Side chains at the interface of a nanobody and a RelE family toxin

The target was a Streptomyces RelE family toxin from a type II toxin-antitoxin system: MNYTIVWHIDALRALRRFADDDPDGVKDVRAAVAALALDARPPGSYAYGPDYARLRIGAYRVTYEINAGQLTITAFHLGRVG

The starting binder was a nanobody (VHH): EVQLVESGGGLVQPGGSLRLSCAASGRSFSSLNYGWFRQAPGKGRELVASIFSYKDKTYYPDSVEGRFTISRDNAKRMVYLQMNSLRAEDTAVYYCAANDFDLEPDEEDYWGQGTQVTVSS

Predicted complex (target, then binder):
């Protein structure tokens, strides 16, 4: 089952801001979020009930919604340690 | 940056209710995720409620199912935790947190100082 990945504008703005000073880390974030299309709950993800989760990618944290009815994952928050 | 100040803790009998408040100051109140954590003596912090910026979705672990309700008021810049049907095991210091609030807090997480809730007969 393949999910469609959608970036909410707030997360997309954060991604662009982080790309200014850490393009390699952002590349890793993009790749990890894209991979959610094939596995919405990979190792290292944290679940907030059945449909919200968070994934750590190095220093980055992305929070996302899993909408199984529409086969859509929406990344709505991106943060970074340090 | 965001500063968070909790209030509303106290002593209550089993079966009672309390409402905790978290006043947020600083920028970007409505775009942040918020949560309440608790920590009993000698134990780690435990998430008890979340409210996410996206769709105001809420989350509660099974231990507080149906008893606790998180809400927020964007105009007043307040986050609330309504606690009903309190039990002795709910005794803890309760913390308001913002941003990326999990068991491994980072530099962009914001935490309040905590408010004590004691449930005792």

The site lay mainly on the target's strands. The binder's CDR2 covered target Tyr48, Tyr52, Thr63 and Phe76, with salt bridges to Asp51 and Glu65, while its CDR3 reached target Arg54, Arg61, Arg80 and Val81. Numbering is sequential along each chain and follows no antibody scheme.

All structures and outcomes were computed, and none was confirmed by experiment. Each step made substitutions in the parent, meaning the best binder so far, and was compared with it.

Step 1. In this binder, N33H/Y54M/Y59I was predicted to reduce binding. In the parent, Asn33 grazed the target, Tyr54 lay against target His8, Glu65, Thr74 and Phe76, and Tyr59 rested on target Tyr48 and Gly49. Losing the flat rings may have cost packing, but the variant could not be placed reliably. The parent was kept.

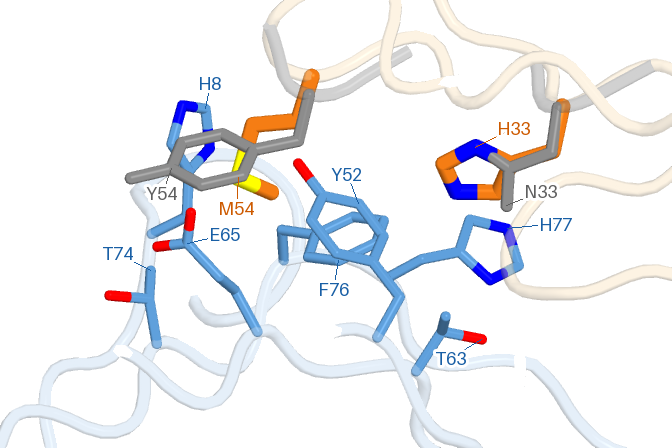
Y54M and N33H laid onto the parent's pose near target His8, Phe76 and His77, with old side chains gray, new ones orange and target residues blue. Here and below, any dashes link polar atoms that lie close in one sampled model; the text follows the consensus of the predictions, so the two can differ.

Step 2. As a result of Y54M/Y59T, predicted affinity fell sharply. The same CDR2 tyrosines were replaced, this time with Asn33 intact, and again no trustworthy pose emerged. At least one of the rings probably mattered, though the step could not show which. The parent stayed.

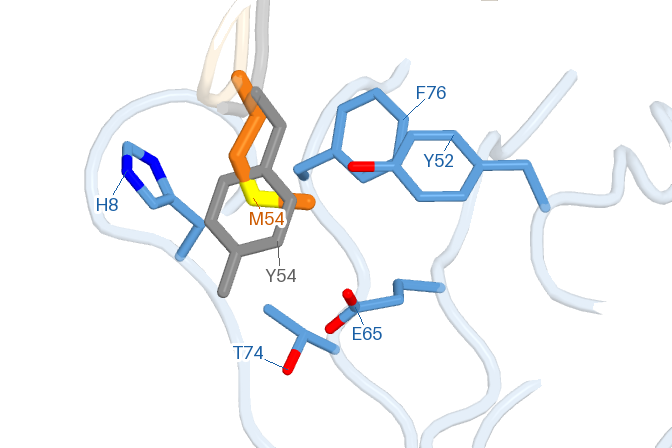
Y54M laid onto the parent's pose beside target His8, Glu65, Thr74 and Phe76.

Step 3. The D100S/D106Y mutation boosted predicted affinity. Both positions lay in CDR3. Ser100 gave up the aspartate's contacts, including a salt bridge to target Arg54. However, Tyr106 spread over target Arg61, Gly79 and Val81, where Asp106 had reached only Val81. Binder Phe101 also gained target His77, and binder Glu104 paired with target Arg61, suggesting a better-seated loop. This variant became the parent.

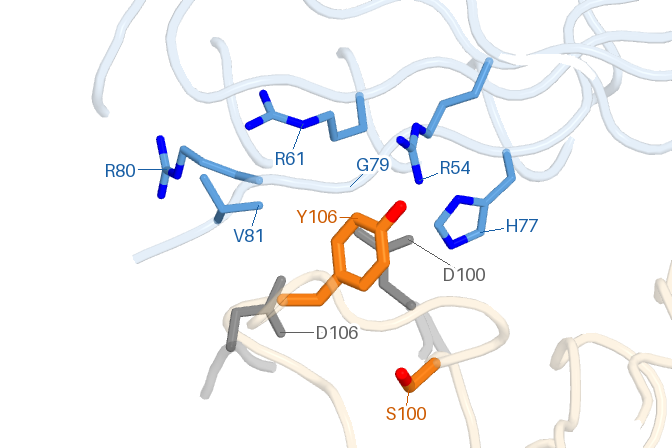
D106Y and D100S near target Arg54, Arg61, Gly79 and Val81, with the old binder laid onto the new pose.

Step 4. The Y54F/Y106D variant was expected to bind less tightly than the parent. Phe54 kept the tyrosine's contacts, whereas Asp106 found no lasting partner, and the contacts just gained by binder Phe101 and Glu104 vanished. This pointed to the ring at 106 as a support for its neighbors. The variant was dropped.

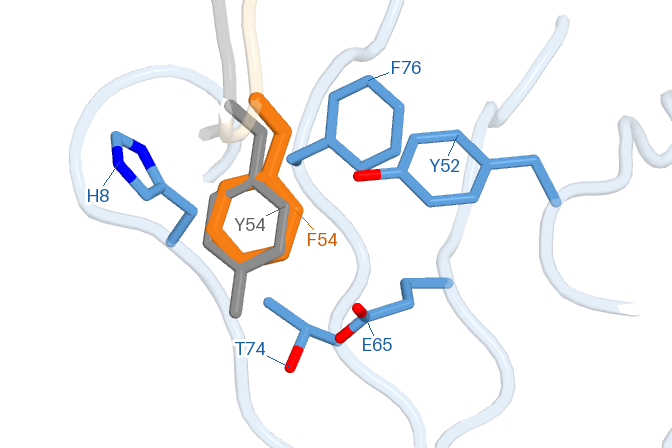
Y54F among target His8, Tyr52, Glu65, Thr74 and Phe76.

Step 5. The model indicated that Y54F/D102N left the interface about as strong as before. Phe54 reproduced the tyrosine's packing and its backbone hydrogen bond to target Tyr52, so the hydroxyl seemed dispensable. Asn102 still touched target Arg54 but lost the aspartate's salt bridge to it and its hydrogen bond to target Tyr48, apparently at little cost. The parent was retained.

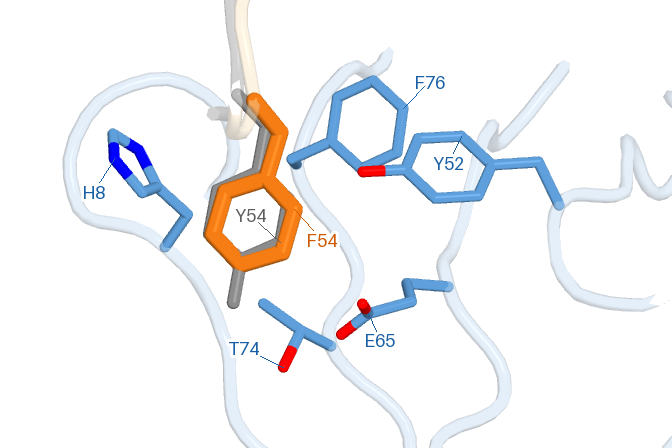
Y54F beside target His8, Glu65, Thr74 and Phe76.

Step 6. F101Y/E104D was modeled next, and it appeared to leave binding essentially unaffected. Phe101 had packed against target Tyr48, Thr63 and His77; Tyr101 kept Tyr48 and hydrogen-bonded to Thr63. The shorter Asp104 preserved the salt bridge to target Arg61 and added one to Arg56. Keeping a ring and an acid evidently sufficed, but the parent was not replaced.

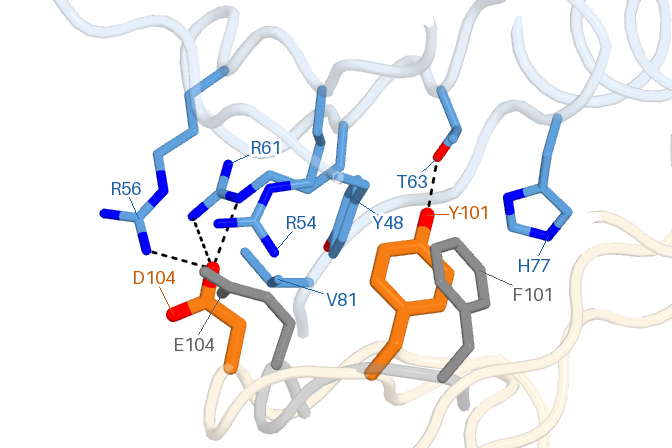
E104D and F101Y near target Tyr48, Arg56, Arg61 and Thr63.

Step 7. In this binder, F52L/F101E was predicted to reduce binding greatly. Phe52 in CDR2 had sat among target Tyr48, Tyr52, Thr63 and Phe76, and Phe101 had shared part of that patch. A smaller side chain and a charged one plausibly suited this aromatic surface poorly, although there was no dependable pose to inspect. The parent stayed.

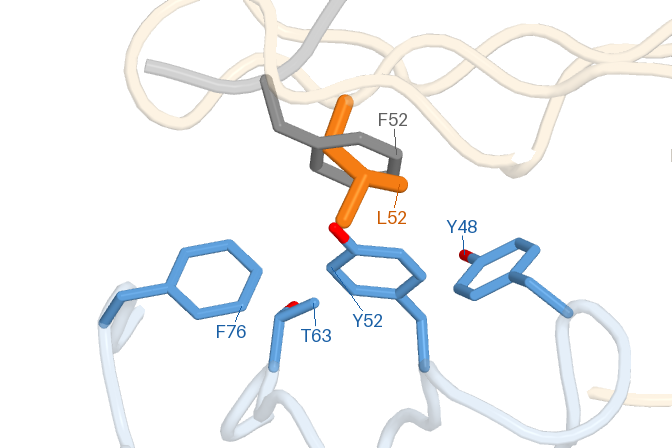
F52L beside target Tyr48, Tyr52, Thr63 and Phe76.

Step 8. With D102F/E107S, predicted affinity decreased. Phe102 exchanged the aspartate's polar bonds for packing on target Tyr46 and Arg54. Ser107 kept the backbone hydrogen bond to target Arg80 but lost the glutamate's salt bridge and packing, and binder Phe101 slipped off target His77. Since Asp102 had seemed expendable in step 5, losing Glu107 or adding bulk at 102 was the likelier cause. Neither substitution was kept.

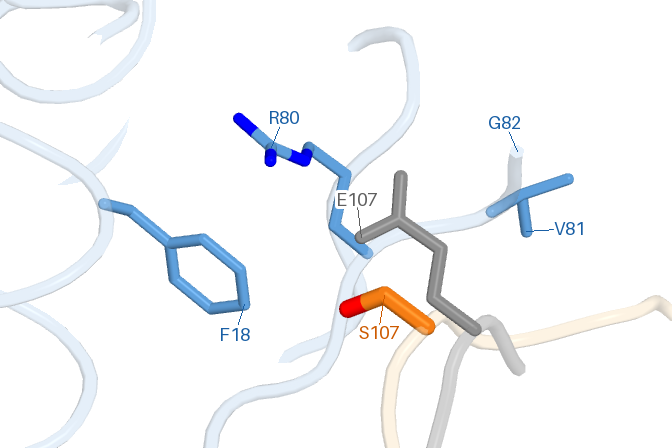
E107S near target Phe18, Arg80, Val81 and Gly82.

Step 9. The F52I/F101Y mutation compromised predicted affinity. Of the patch that Phe52 had covered, Ile52 reached only target Phe76, and binder Tyr54 lost its backbone bond to target Tyr52. Tyr101 hydrogen-bonded to target Thr63 and His77. Because it had been tolerated in step 6, suspicion fell on the branched, nonaromatic isoleucine. The parent was kept.

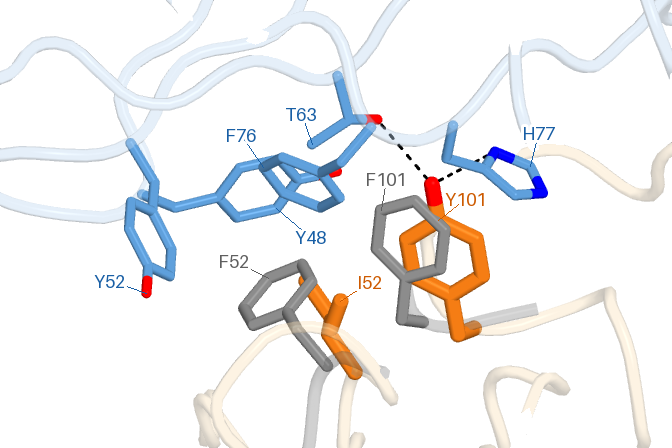
F101Y and F52I among target Tyr48, Tyr52, Thr63, Phe76 and His77.

Step 10. The F52M/E104S/E107W variant was expected to bind far less tightly than the parent. It removed the ring at 52 together with the glutamates that had paired with target Arg61 and Arg80. No credible pose was obtained, so the cost could not be divided between packing and charge. It was discarded.

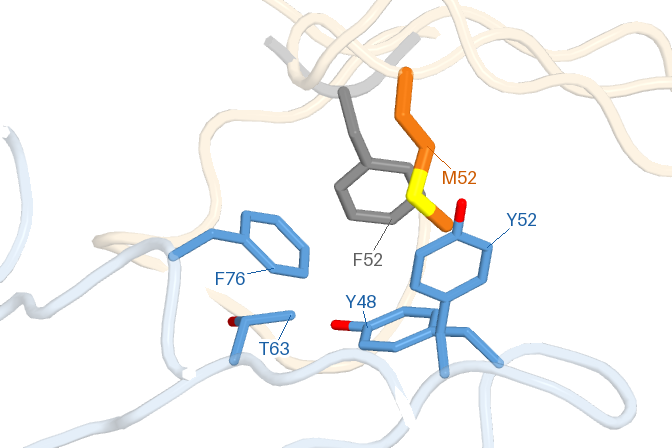
F52M beside target Tyr48, Tyr52, Thr63 and Phe76.

Step 11. According to the model, S31N/K57Y left the interface about as strong as the parent's. Asn31 in CDR1 only brushed target Asp10, as serine had. Tyr57 still packed on target Tyr52 and traded the lysine's salt bridge with target Asp51 for a hydrogen bond to the backbone of target Tyr48. That bond may have offset the losses, which included the backbone bond of binder Tyr54. The parent remained.

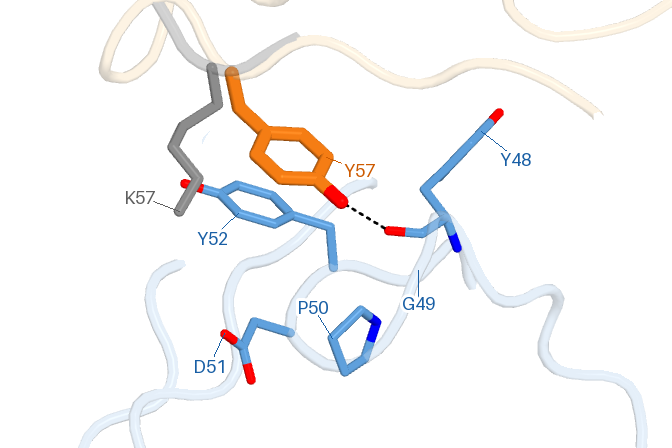
K57Y near target Tyr48, Asp51 and Tyr52.

Step 12. When S31F/F52M was modeled, it appeared to impair binding. Phe31 scarcely reached target Asp10, adding no evident contact. Met52, like isoleucine earlier, held only target Phe76, and binder Tyr54 again lost its backbone bond. Hydrophobicity alone seemed insufficient at 52, where a broad ring could span the patch. The variant was set aside.

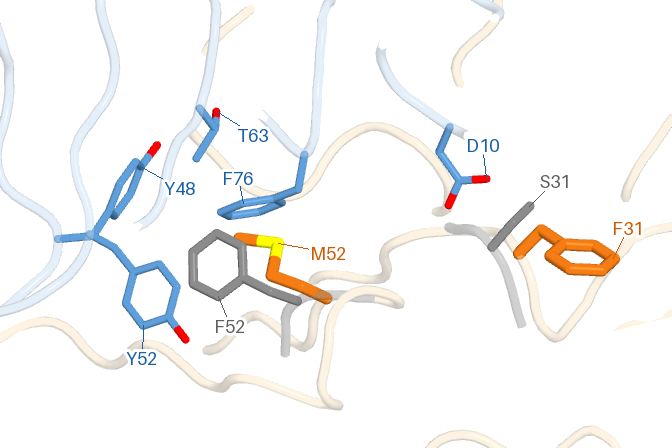
F52M and S31F near target Asp10, Tyr48, Tyr52 and Phe76.

Step 13. In this binder, S31R/K57R/N99D was predicted to boost binding greatly. The long, positive Arg31 formed a salt bridge with target Asp10, despite lying near target Arg13. Arg57 kept the lysine's contacts with target Asp51 and Tyr52. Asp99 lost the asparagine's hydrogen bond to target His77, while binder Phe101 gained a backbone bond to target Tyr48. The new salt bridge was a plausible contributor, but no substitution was tested alone. All three entered the new parent.

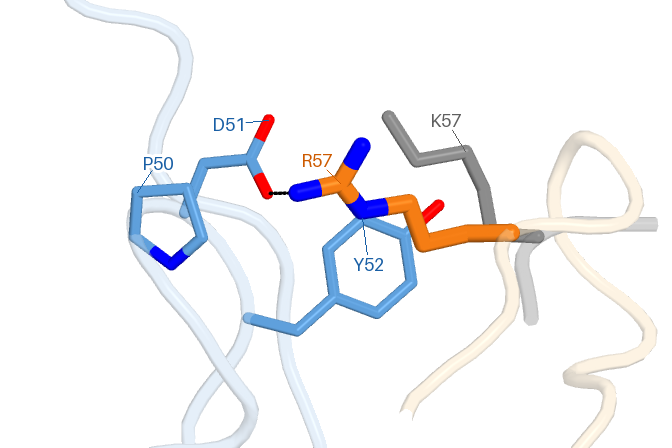
K57R beside target Pro50, Asp51 and Tyr52.

Step 14. As a result of Y54F/S100A, predicted affinity increased. Phe54 made the same contacts as tyrosine, and neither serine nor alanine at 100 touched the target consistently. Each substitution removed a hydroxyl, but the contacts did not explain the gain. Both were carried forward.

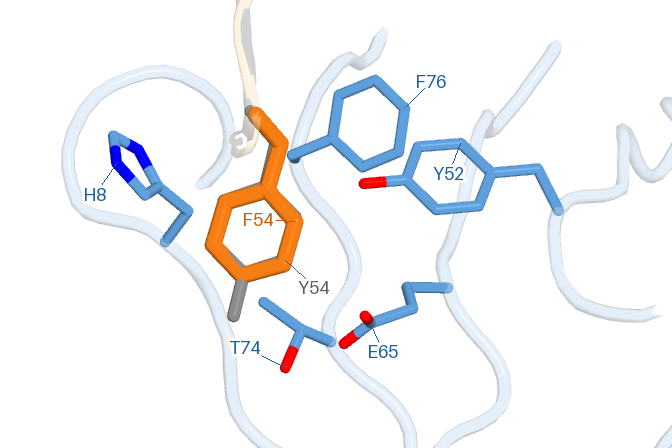
Y54F against target His8, Tyr52, Glu65, Thr74 and Phe76.

Step 15. The Y59R/F101L/P105T mutation severely compromised predicted affinity. Arg59 gained a salt bridge to target Asp51 and a bond to the backbone of target Tyr48, but left Gly49. Leu101 lost the phenylalanine's backbone bonds to target Tyr48 and Arg54 and its packing on His77. Thr105 kept the proline's backbone bond to target Gly82, though binder Tyr106 lost target His77. New polar contacts apparently could not make up for a loosened CDR3. The parent stood.

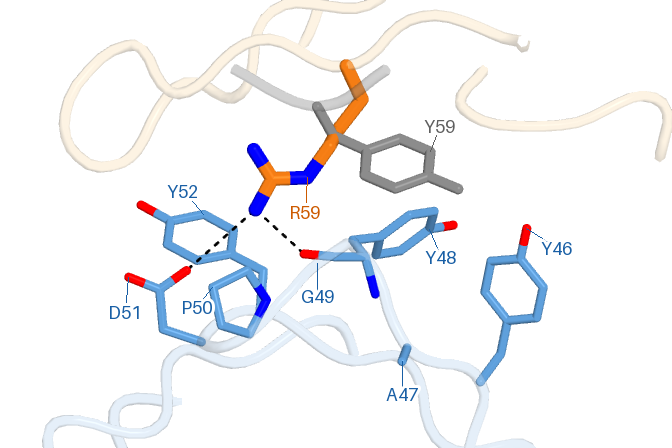
Y59R near target Tyr48, Gly49 and Asp51.

Step 16. The D102S/L103D variant was expected to bind more tightly than the parent. Ser102 surrendered the salt bridge to target Arg54, and position 103 made no stable contact as either leucine or aspartate. Moving the acid along the loop may have suited CDR3's shape, but the contacts gave no reason for the improvement. This variant became the parent.

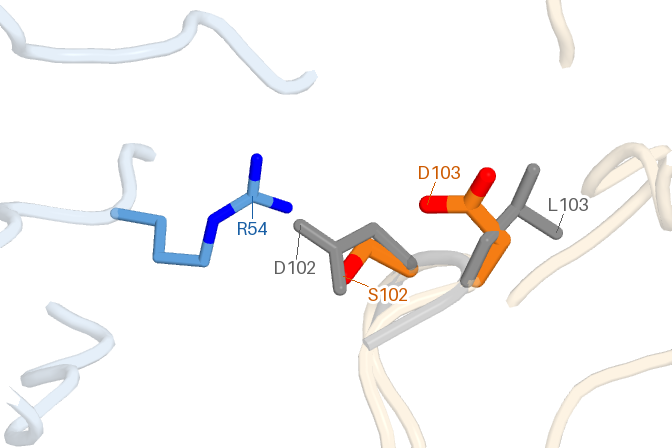
D102S and L103D near target Arg54.

Step 17. The model indicated that R57K/P105D greatly weakened the interface. The pose shifted, and Lys57 missed target Asp51, although lysine had reached it in earlier designs. Asp105 paired with target Arg61 but lost the backbone bond to Gly82, and binder Phe101 lost its hold on target Arg54 and Thr63. Replacing the rigid proline may have disturbed the loop, though this was not tested alone. The parent was kept.

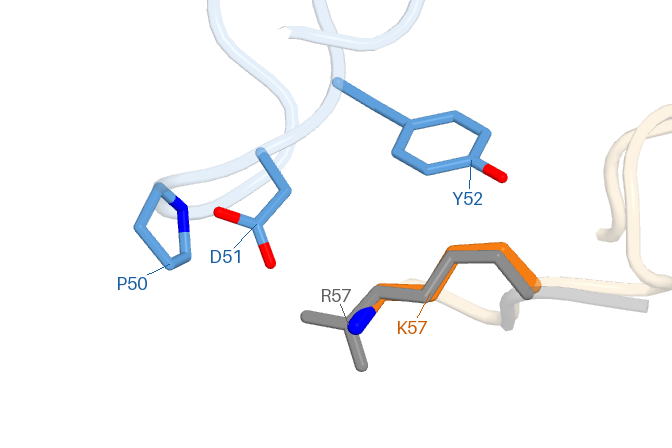
R57K beside target Pro50, Asp51 and Tyr52.

Step 18. K55R/Y106D was then modeled, and it appeared to impair binding severely. Lys55 in CDR2 had paired with target Glu65, and Tyr106 had covered target Arg61, His77, Gly79 and Val81. The variant had no convincing pose. Arginine conserved the charge at 55, so the lost ring was the stronger suspect, in line with step 4. The parent stayed.

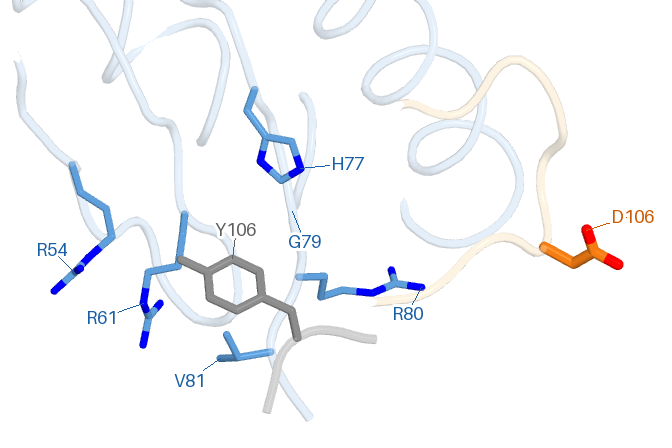
Y106D laid onto the parent's pose near target Arg61, His77, Gly79 and Val81.

Step 19. In this binder, F101W/E107D was predicted to reduce binding greatly. Trp101 held only target Tyr48, leaving Arg54, Thr63 and His77, and Asp107 lost the glutamate's grip on target Arg80. Polar bonds from binder Phe54, Arg57 and Tyr59 also disappeared. The ring may have been too large, the acid too short, or both. The parent was retained.

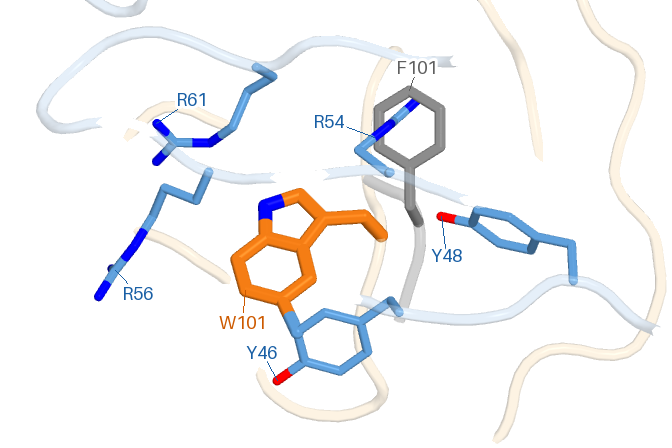
F101W near target Tyr48, Arg54 and Arg61, with the old binder laid onto the new pose.

The best design came from step 16 and carried S31R/Y54F/K57R/N99D/D100A/D102S/L103D/D106Y. It had a confidently modeled interface and was predicted to bind far better than the starting binder.

Its sequence was: EVQLVESGGGLVQPGGSLRLSCAASGRSFSRLNYGWFRQAPGKGRELVASIFSFKDRTYYPDSVEGRFTISRDNAKRMVYLQMNSLRAEDTAVYYCAADAFSDEPYEEDYWGQGTQVTVSS

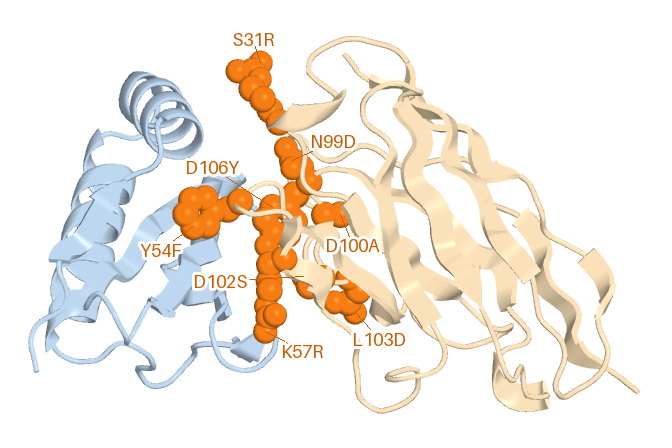
The final complex, with the target pale blue, the binder pale orange and side chains that differ from the start as orange spheres.

The predictions favored a binder built around aromatic rings. These were Phe52 on the target's Tyr48, Tyr52, Thr63 and Phe76 patch, phenylalanine or tyrosine at 54 and 101 beside it, Tyr59 on target Tyr48 and Gly49, and Tyr106 across target Arg61, His77, Gly79 and Val81.

Around those rings, the favored design matched the target's charges. Binder Arg31, Lys55 and Arg57 met target Asp10, Glu65 and Asp51, while binder Glu104, Glu107 and Glu108 met target Arg61, Arg80 and Arg17. Aspartate also served at 104, and tyrosine was tolerated at 57. Binder Pro105 bonded to the backbone of target Gly82. Small residues sufficed at 100 and 102, whose original salt bridges proved dispensable in the models.

The predictions argued most consistently against aliphatic side chains at 52 and aspartate at 106. Variants that lost the ring at 54 or 59, put leucine, glutamate or tryptophan at 101, or replaced Pro105 or Glu107 also fared poorly. Because substitutions always came in groups, these preferences remained inferences about each position.